# Substitutions in an antibody Fv against a nucleotide pyrophosphohydrolase

The target was a nucleotide pyrophosphohydrolase from Gammaproteobacteria.

Target sequence: MNLLEKVLFLEQEAADFGFQWETTAQIIEQIQSECMEISEHLQSKQSMNQSGLQEEIGDLLHAVFSLCVYCQFSPQDTLKKTLEKFERRLQAVKTVAKEKKLNNLQGQSFDELMLIWNLAKKRVG

Starting Fv, numbered sequentially along each chain: VH: QVQLVQSGAEVKKPGASVKVSCKASGYNITDFAMHWVRQAPGQGLEWMGRIGGKPNLVKYAPRLQDRVTMTRDTSTSTVYMELSSLRSEDTAVYYCARLAVPFEPYWGQGTTVTVSS VL: DVVMTQSPLSLPVTLGQPASISCKSSQSLQTSKGLNRLNWFQQRPGQSPRRLIYWASRRDSGVPDRFSGSGSGTDFTLKISRVEAEDVGVYYCMQTFSAYDTFGQGTRLEIK

Predicted starting complex, target first:
């Protein structure tokens, strides 16, 4: 059983046992609480714990997949669709870079990167 | 633009039941809990309960759980609160409210229920 | 049941002066993630309640900066830095930590 199938299985098992969400808004609240926890770790440089940060990022990933399953979407199908979109746009980014006579995008500012990304998005969706 | 519009005022005798409606517009009512809060004349706010995104996901204040029922009709985007075995102390203004955090809150206009013999 | 206790119950204030309202809970409202599940509401005469503060210190959209919330665990405070005429009304704290929400008894703010 791959990890995305395991997410779906565990979410369904939890819901069947009565460990379930009341609303999508409740899940959004959970997602925001996980983001606040990550922010606290990043602000606390002297107490930065790589293991603790990784765990909190994992909790955020889990909460996002809880929303996915709650809305009756497959985590695997959802991720597949998003990665196909990213791959398509990444190829378009490479094309736009070539048109601008750039071998790669190293050294570009964030604003310049976003201009190229938005052009790619307009071309391929 | 979210709006919560409640049914009109009611006068009831002791022992009867009342069913107050709350029609929601501007959002999908299965995405947010609907709370019911009442306020007797000159008194503070009392939380009565909430109904979640699925019909069987209700939470009732323990003092009221034997007498209150909350239901939802998704086809009309309407939530209902029914209070049975009415007593004079149930005379109050009844509010529906969307209070999910961190989303913007919304309140109904209130429904006055008067219980008198 | 989580009991919420407000003080004072009646608060006369001079226009332009600060006001402070205390709310104490019978148990901690702090989640394992450090959030405090405590809301503040204002009810003006003849109106539906209005939420001012959530998570103990976060203002809702459209709430003036003169309102601020603070506190953690069991002890919470709502402050109004400069009271205005439209601030007259009753203020309630509410906990959402337990399965059953509960309000404090309310604090009536009046201009003296």
């Amino acid at each position: 059983m791959n990890l995305l199938e395991k997410v779906l299985f565990l979410e369904q098992e939890a819901a069947d046992f009565g460990f379930q969400w009341e609303t999508t808004a409740q899940i959004i609240e959970q997602i925001q609480s996980e983001c606040m926890e990550i922010s606290e770790h990043l602000q606390s440089k002297q107490s930065m714990n790589q293991s603790g940060l990784q765990e909190e990022i994992g909790d955020l990933l889990h909460a996002v997949f809880s929303l996915c399953v709650y809305c009756q979407f497959s985590p695997q199908d959802t991720l597949k669709k998003t990665l196909e979109k990213f791959e398509r746009r990444l190829q378009a980014v490479k094309t736009v870079a070539k048109e601008k006579k750039l071998n790669n995008l190293q050294g570009q500012s964030f604003d310049e990167l976003m201009l190229i990304w938005n052009l790619a998005k307009k071309r391929v969706g | 633009q979210v709006q919560l519009v409640q049914s009109g005022a009611e006068v009831k005798k002791p022992g009867a039941s009342v069913k107050v409606s709350c029609k929601a517009s501007g959002y999908n009512i299965t995405d947010f809990a609907m709370h019911w809060v009442r306020q007797a004349p000159g008194q503070g706010l009392e939380w009565m309960g909430r109904i979640g995104g699925k019909p069987n996901l209700v939470k009732y204040a323990p003092r009221l759980q034997d007498r209150v029922t909350m239901t939802r009709d998704t086809s009309t985007s309407t939530v209902y609160m029914e209070l049975s075995s009415l007593r004079s102390e149930d005379t109050a203004v009844y509010y529906c409210a969307r209070l999910a955090v961190p989303f913007e809150p919304y309140w109904g206009q209130g429904t006055t229920v008067t219980v008198s013999s | 049941d989580v009991v919420m206790t407000q003080s004072p119950l009646s608060l006369p204030v001079t226009l332009g002066q600060p006001a402070s309202i205390s709310c104490k809970s019978s148990q901690s409202l702090q989640t394992s993630k450090g959030l405090n599940r405590l809301n503040w509401f204002q009810q003006r005469p003849g109106q539906s309640p209005r939420r001012l503060i959530y998570w103990a210190s976060r203002r809702d959209s459209g709430v003036p900066d003169r309102f601020s919330g603070s506190g953690s665990g069991t002890d919470f405070t709502l402050k109004i830095s400069r009271v205005e005429a439209e601030d007259v009304g009753v203020y309630y704290c509410m906990q959402t930590f337990s399965a059953y929400d509960t309000f404090g008894q309310g604090t009536r703010l009046e201009i003296k």

All structures and effects on binding were computed predictions, not measurements.

## 1. Heavy-chain A33H

The predicted effect of heavy-chain A33H was positive, and this candidate became the parent. In CDR-H1, alanine had only grazed target Thr23, whereas histidine hydrogen-bonded to Glu22 and packed against Glu22, Thr23 and Gln26. Its polar ring probably filled unused space while offering the carboxylate a partner. Nearby, the backbone hydrogen bond with target Glu22 passed from heavy-chain Gly53 to Lys54.

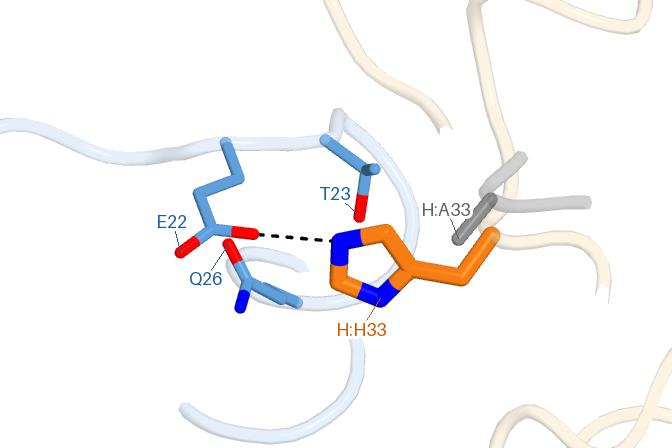
Heavy-chain A33H, with the old side chain in gray, the new one in orange and target Glu22, Thr23 and Gln26 in blue. These views use one predicted model apiece and draw its polar contacts as dashes; the text follows the consensus of the predictions, so the two can differ.

## 2. Heavy-chain A100V and V101L, light-chain R58K

Combining heavy-chain A100V and V101L with light-chain R58K had a strongly negative predicted effect. In the parent, the two CDR-H3 residues lightly touched target Ala25 and Glu29, respectively, and light-chain Arg58 lay against target Met36. The candidate could not be placed reliably on the target, leaving the cause unresolved.

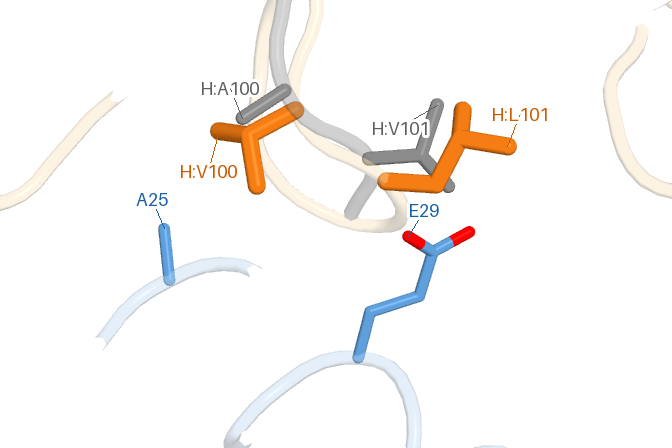
Heavy-chain A100V and V101L with target Ala25 and Glu29.

## 3. Heavy-chain V101A

For heavy-chain V101A, the predicted effect was negative. Valine and alanine both made only marginal contact with target Glu29, so the contacts did not explain the loss.

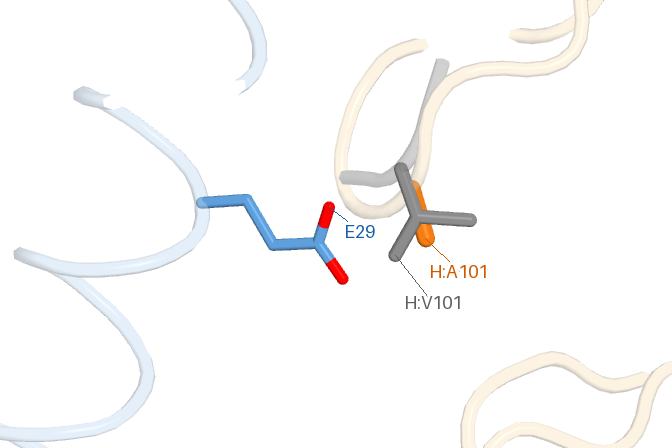
Heavy-chain V101A beside target Glu29.

## 4. Heavy-chain K54R and L57Y, light-chain R37K

Heavy-chain K54R and L57Y with light-chain R37K had a positive predicted effect, and all three were carried forward. In CDR-H2, Tyr57 kept leucine's packing against target Glu22 and added packing and a hydrogen bond with Gln20. Heavy-chain Arg54 preserved the backbone bonds to target Glu22 and Tyr70, and light-chain Lys37 preserved the salt bridge to target Glu29.

Elsewhere, heavy-chain Val101 settled against target Glu29, while heavy-chain Arg50 lost its salt bridge to target Glu22. Tyrosine's reach and hydroxyl offered a plausible explanation for the gain, but its contribution was not isolated.

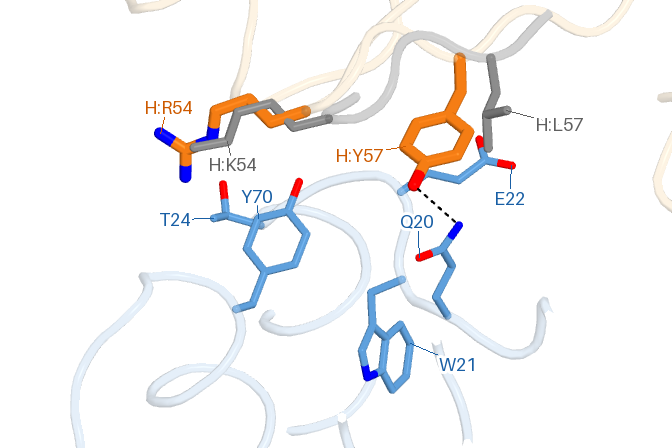
Heavy-chain K54R and L57Y with target Gln20, Glu22 and Tyr70.

## 5. Heavy-chain P102L

Heavy-chain P102L had a negative predicted effect. Leucine retained proline's contacts with target Glu29 and Gln32 and also reached Ile28. The added packing brought no net benefit, perhaps because the larger side chain fitted awkwardly between CDR-H3 and the target helix.

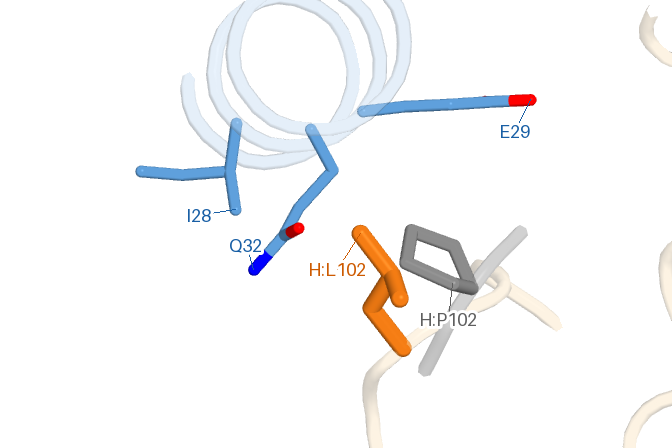
Heavy-chain P102L with target Ile28, Glu29 and Gln32.

## 6. Light-chain K33N and L35F

The predicted effect of light-chain K33N and L35F was about neutral, and the parent was retained. In CDR-L1, Asn33 exchanged lysine's salt bridge to target Asp59 and contact with Glu37 for a hydrogen bond to target Ser33. Light-chain Phe35 packed against target Ser33, Met36 and Glu37, where leucine had made little contact. The new contacts may have offset the lost charge pair.

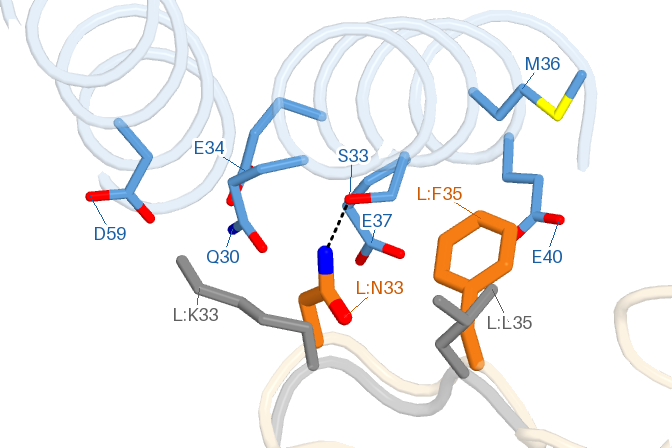
Light-chain K33N and L35F with target Ser33, Met36, Glu37 and Asp59.

## 7. Heavy-chain P102V

Heavy-chain P102V left predicted binding essentially unchanged and was not adopted. Valine, compact like proline, covered the same target residues, Glu29 and Gln32, although light-chain Trp55 lost its hydrogen bond to that glutamate.

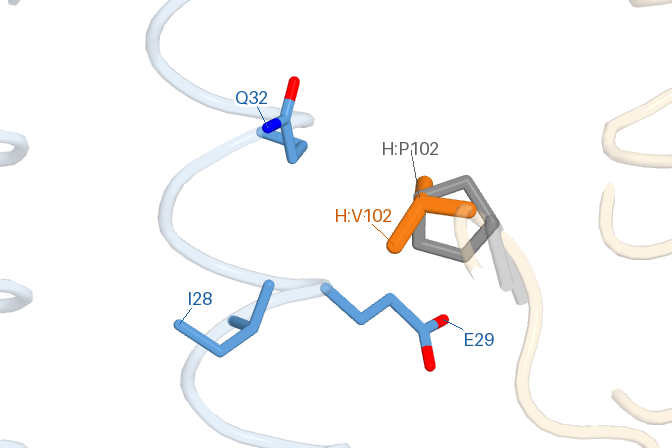
Heavy-chain P102V with target Ile28, Glu29 and Gln32.

## 8. Heavy-chain F32H and P102I, light-chain K37Y

Together, heavy-chain F32H and P102I and light-chain K37Y had a negative predicted effect. Heavy-chain His32 still rested against target Ala25, and heavy-chain Ile102 added contact with target Ile28. Light-chain Tyr37 made no stable contact in place of the salt bridge to target Glu29, and light-chain Trp55 lost its hold on target Glu29 and Gln32. Depriving the glutamate of partners was one likely cost, and bulk at heavy-chain position 102 possibly another.

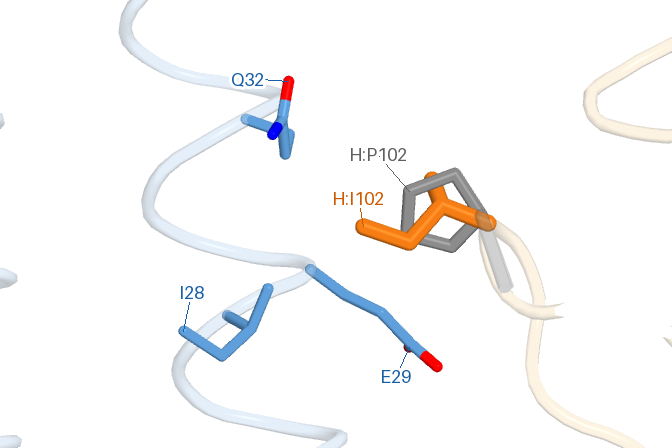
Heavy-chain P102I with target Ile28, Glu29 and Gln32.

## 9. Heavy-chain H33A and R54K, light-chain K37R

The reversions heavy-chain H33A and R54K and light-chain K37R had a strongly negative predicted effect. Alanine gave up histidine's hydrogen bond and packing around target Glu22, and heavy-chain Lys54 lacked the backbone bonds to target Glu22 and Tyr70. Light-chain Arg37 kept the salt bridge to target Glu29. Heavy-chain Arg50 and Gly53 regained their bonds to target Glu22, evidently without compensating. The result agreed with the earlier gain from histidine alone.

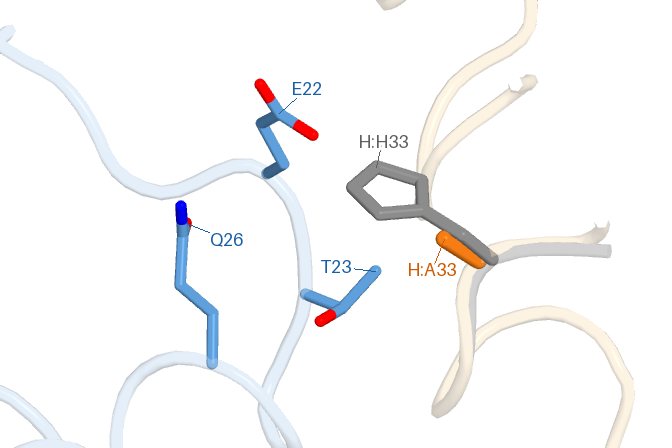
Heavy-chain H33A with target Glu22, Thr23 and Gln26.

## 10. Heavy-chain A100L

On its own, heavy-chain A100L produced a large negative predicted effect. Alanine had just brushed target Ala25, and with leucine no reliable complex emerged. As the candidate containing A100V had behaved similarly, this position probably had room only for a small residue.

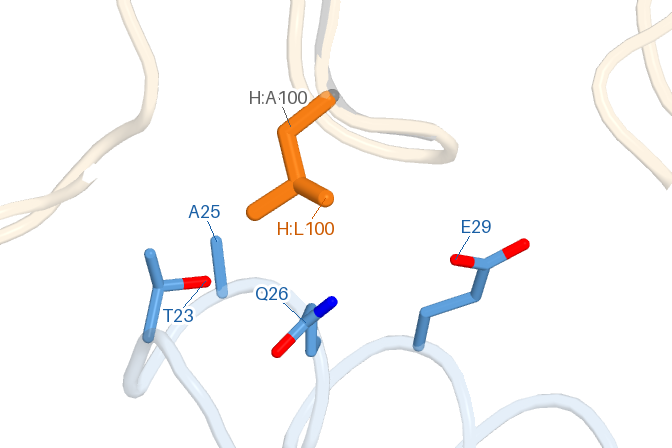
Heavy-chain A100L laid onto the parent's pose, with target Thr23, Ala25, Gln26 and Glu29.

## 11. Heavy-chain A100Y, V101Y and F103V

With heavy-chain A100Y, V101Y and F103V, the predicted effect was strongly negative. The parent's Val101 had packed against target Glu29, and its Phe103 against target Ala25 and Ile28, but the candidate's placement was too uncertain to assign contacts. Crowding by the tyrosines and removal of the phenyl ring could both have contributed.

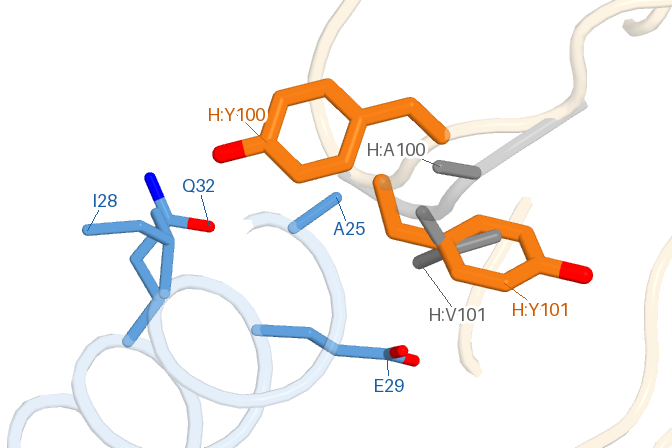
Heavy-chain A100Y and V101Y with target Ala25, Ile28, Glu29 and Gln32.

## 12. Heavy-chain R54Y and V101Y

Pairing heavy-chain R54Y with V101Y had a strongly negative predicted effect. Tyr54 only skimmed target Glu22 and Tyr70, losing arginine's backbone bonds, which suggested a shift in CDR-H2. Heavy-chain Tyr101 still met target Glu29, but that glutamate lost its packing with heavy-chain Pro102 and its hydrogen bond with light-chain Trp55.

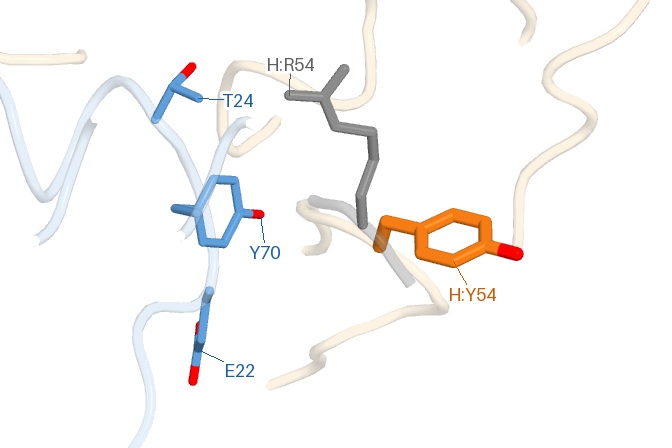
Heavy-chain R54Y with target Glu22, Thr24 and Tyr70.

## 13. Heavy-chain P102V, light-chain D60A

Heavy-chain P102V with light-chain D60A had a positive predicted effect, making this candidate the parent. Valine kept proline's contacts with target Glu29 and Gln32, while position 60 in CDR-L2 had no stable target contact before or after. Because P102V alone had been neutral, the gain appeared to depend on D60A. The contacts did not explain it, although removing a negative charge may have eased long-range repulsion from this acidic surface.

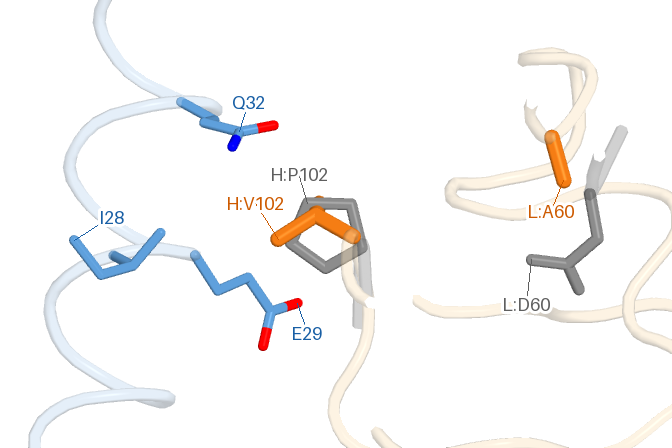
Heavy-chain P102V and light-chain D60A with target Ile28, Glu29 and Gln32.

## 14. Heavy-chain G53A and V102K

The predicted effect of heavy-chain G53A and V102K was strongly negative. The glycine had sat close to target Glu22, Thr23 and Tyr70, and the valine against Glu29 and Gln32. No dependable binding geometry was found for the candidate, possibly because CDR-H2 needed glycine's small size or flexibility, or because lysine was too long for its site.

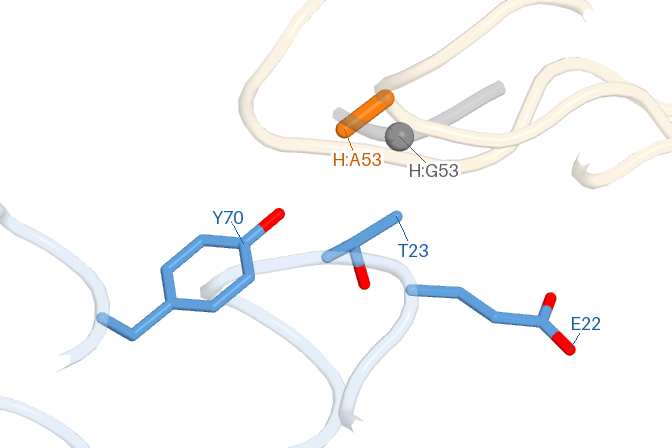
Heavy-chain G53A with target Glu22, Thr23 and Tyr70.

## 15. Heavy-chain G52I, R54F and Y57F

Heavy-chain G52I, R54F and Y57F gave a large negative predicted effect, and the complex could not be modelled with confidence. Isoleucine added bulk where glycine had grazed target Thr23. The phenylalanines replaced an arginine bonded to target Glu22 and Tyr70 and a tyrosine bonded to Gln20. The more hydrophobic loop probably suited this polar patch poorly.

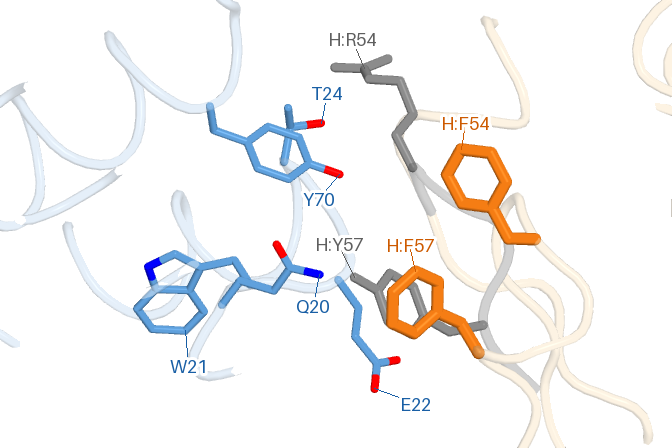
Heavy-chain R54F and Y57F laid onto the parent's pose, with target Gln20, Glu22 and Tyr70.

## 16. Heavy-chain G53D and Y57R, light-chain R58L

For heavy-chain G53D and Y57R with light-chain R58L, the predicted effect was strongly negative. Heavy-chain Asp53 formed hydrogen bonds to target Glu22 and Tyr70 as neighbouring Arg54 lost its own. Heavy-chain Arg57 kept a bond to target Gln20 and added one to the Trp21 backbone, while light-chain Leu58 largely lost contact with target Met36. A carboxylate beside target Glu22, or the loss of glycine, may have outweighed the new bonds.

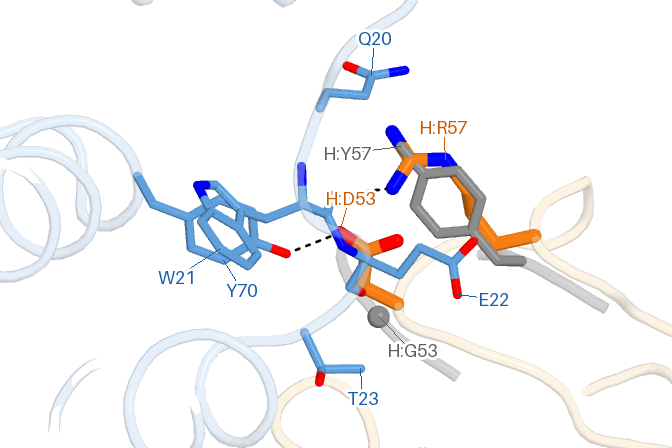
Heavy-chain G53D and Y57R with target Gln20, Trp21, Glu22 and Tyr70.

## 17. Light-chain W55R

Light-chain W55R had a negative predicted effect. The CDR-L2 tryptophan had hydrogen-bonded to target Glu29 and lain across Glu29, Gln32, Ser33 and Met36. Arginine engaged only Glu29, through a salt bridge and a bond to its backbone. Charge pairing apparently could not replace the ring's broad coverage of the helix.

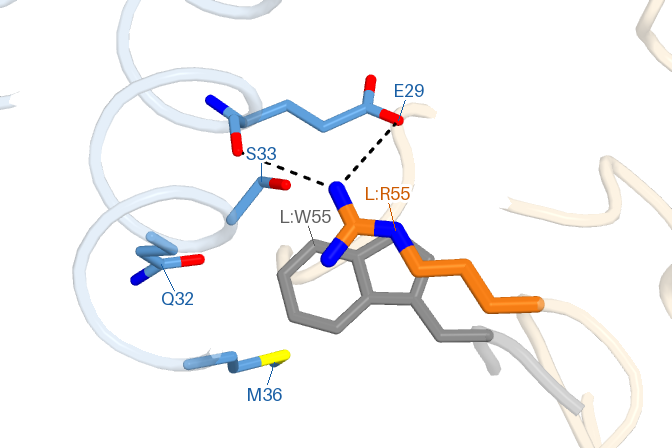
Light-chain W55R with target Glu29, Gln32, Ser33 and Met36.

## Final design and target preferences

Candidate 13 was the best overall, carrying heavy-chain A33H, K54R, L57Y and P102V and light-chain R37K and D60A. Their combined predicted effect relative to the start was strongly positive, with moderate confidence in the modelled interface.

Final Fv: VH: QVQLVQSGAEVKKPGASVKVSCKASGYNITDFHMHWVRQAPGQGLEWMGRIGGRPNYVKYAPRLQDRVTMTRDTSTSTVYMELSSLRSEDTAVYYCARLAVVFEPYWGQGTTVTVSS VL: DVVMTQSPLSLPVTLGQPASISCKSSQSLQTSKGLNKLNWFQQRPGQSPRRLIYWASRRASGVPDRFSGSGSGTDFTLKISRVEAEDVGVYYCMQTFSAYDTFGQGTRLEIK

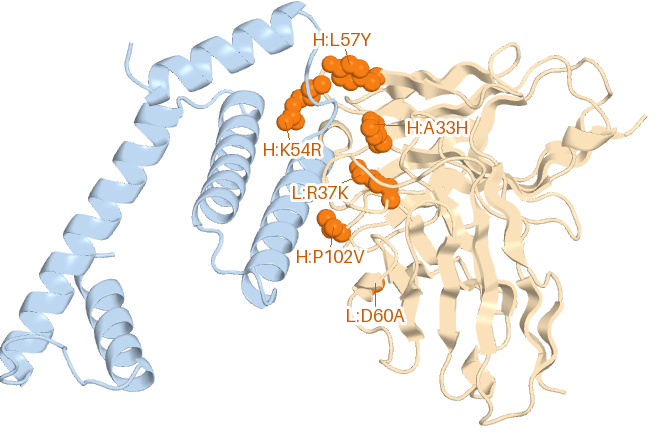
The final complex, with the target in pale blue, the binder in pale orange and side chains that differ from the start as orange spheres.

Around target Gln20 to Gln26 and Tyr70, the predictions favored polar rings that both packed and hydrogen-bonded: histidine at heavy-chain position 33 and, less certainly, tyrosine at 57. Backbone bonds from heavy-chain Asp31 and Arg54 supported them.

Along the target helix from Ala25 to Met36, the favored design used compact residues at heavy-chain positions 100 to 102 (alanine, valine, and valine or proline), with aromatic surfaces from heavy-chain Phe32 and Phe103 and light-chain Trp55. Light-chain Lys37 paired with target Glu29, and light-chain Lys33 with target Glu34, Glu37 and Asp59. An uncharged residue appeared preferable at light-chain position 60.

The predictions disfavored enlarging heavy-chain Ala100, shrinking Val101, going beyond valine's size at 102, and trading light-chain Trp55 for arginine. On evidence from combined substitutions only, they also argued against replacing heavy-chain Gly52 or Gly53, placing an aromatic residue at heavy-chain position 54, and removing the positive charge at light-chain position 37.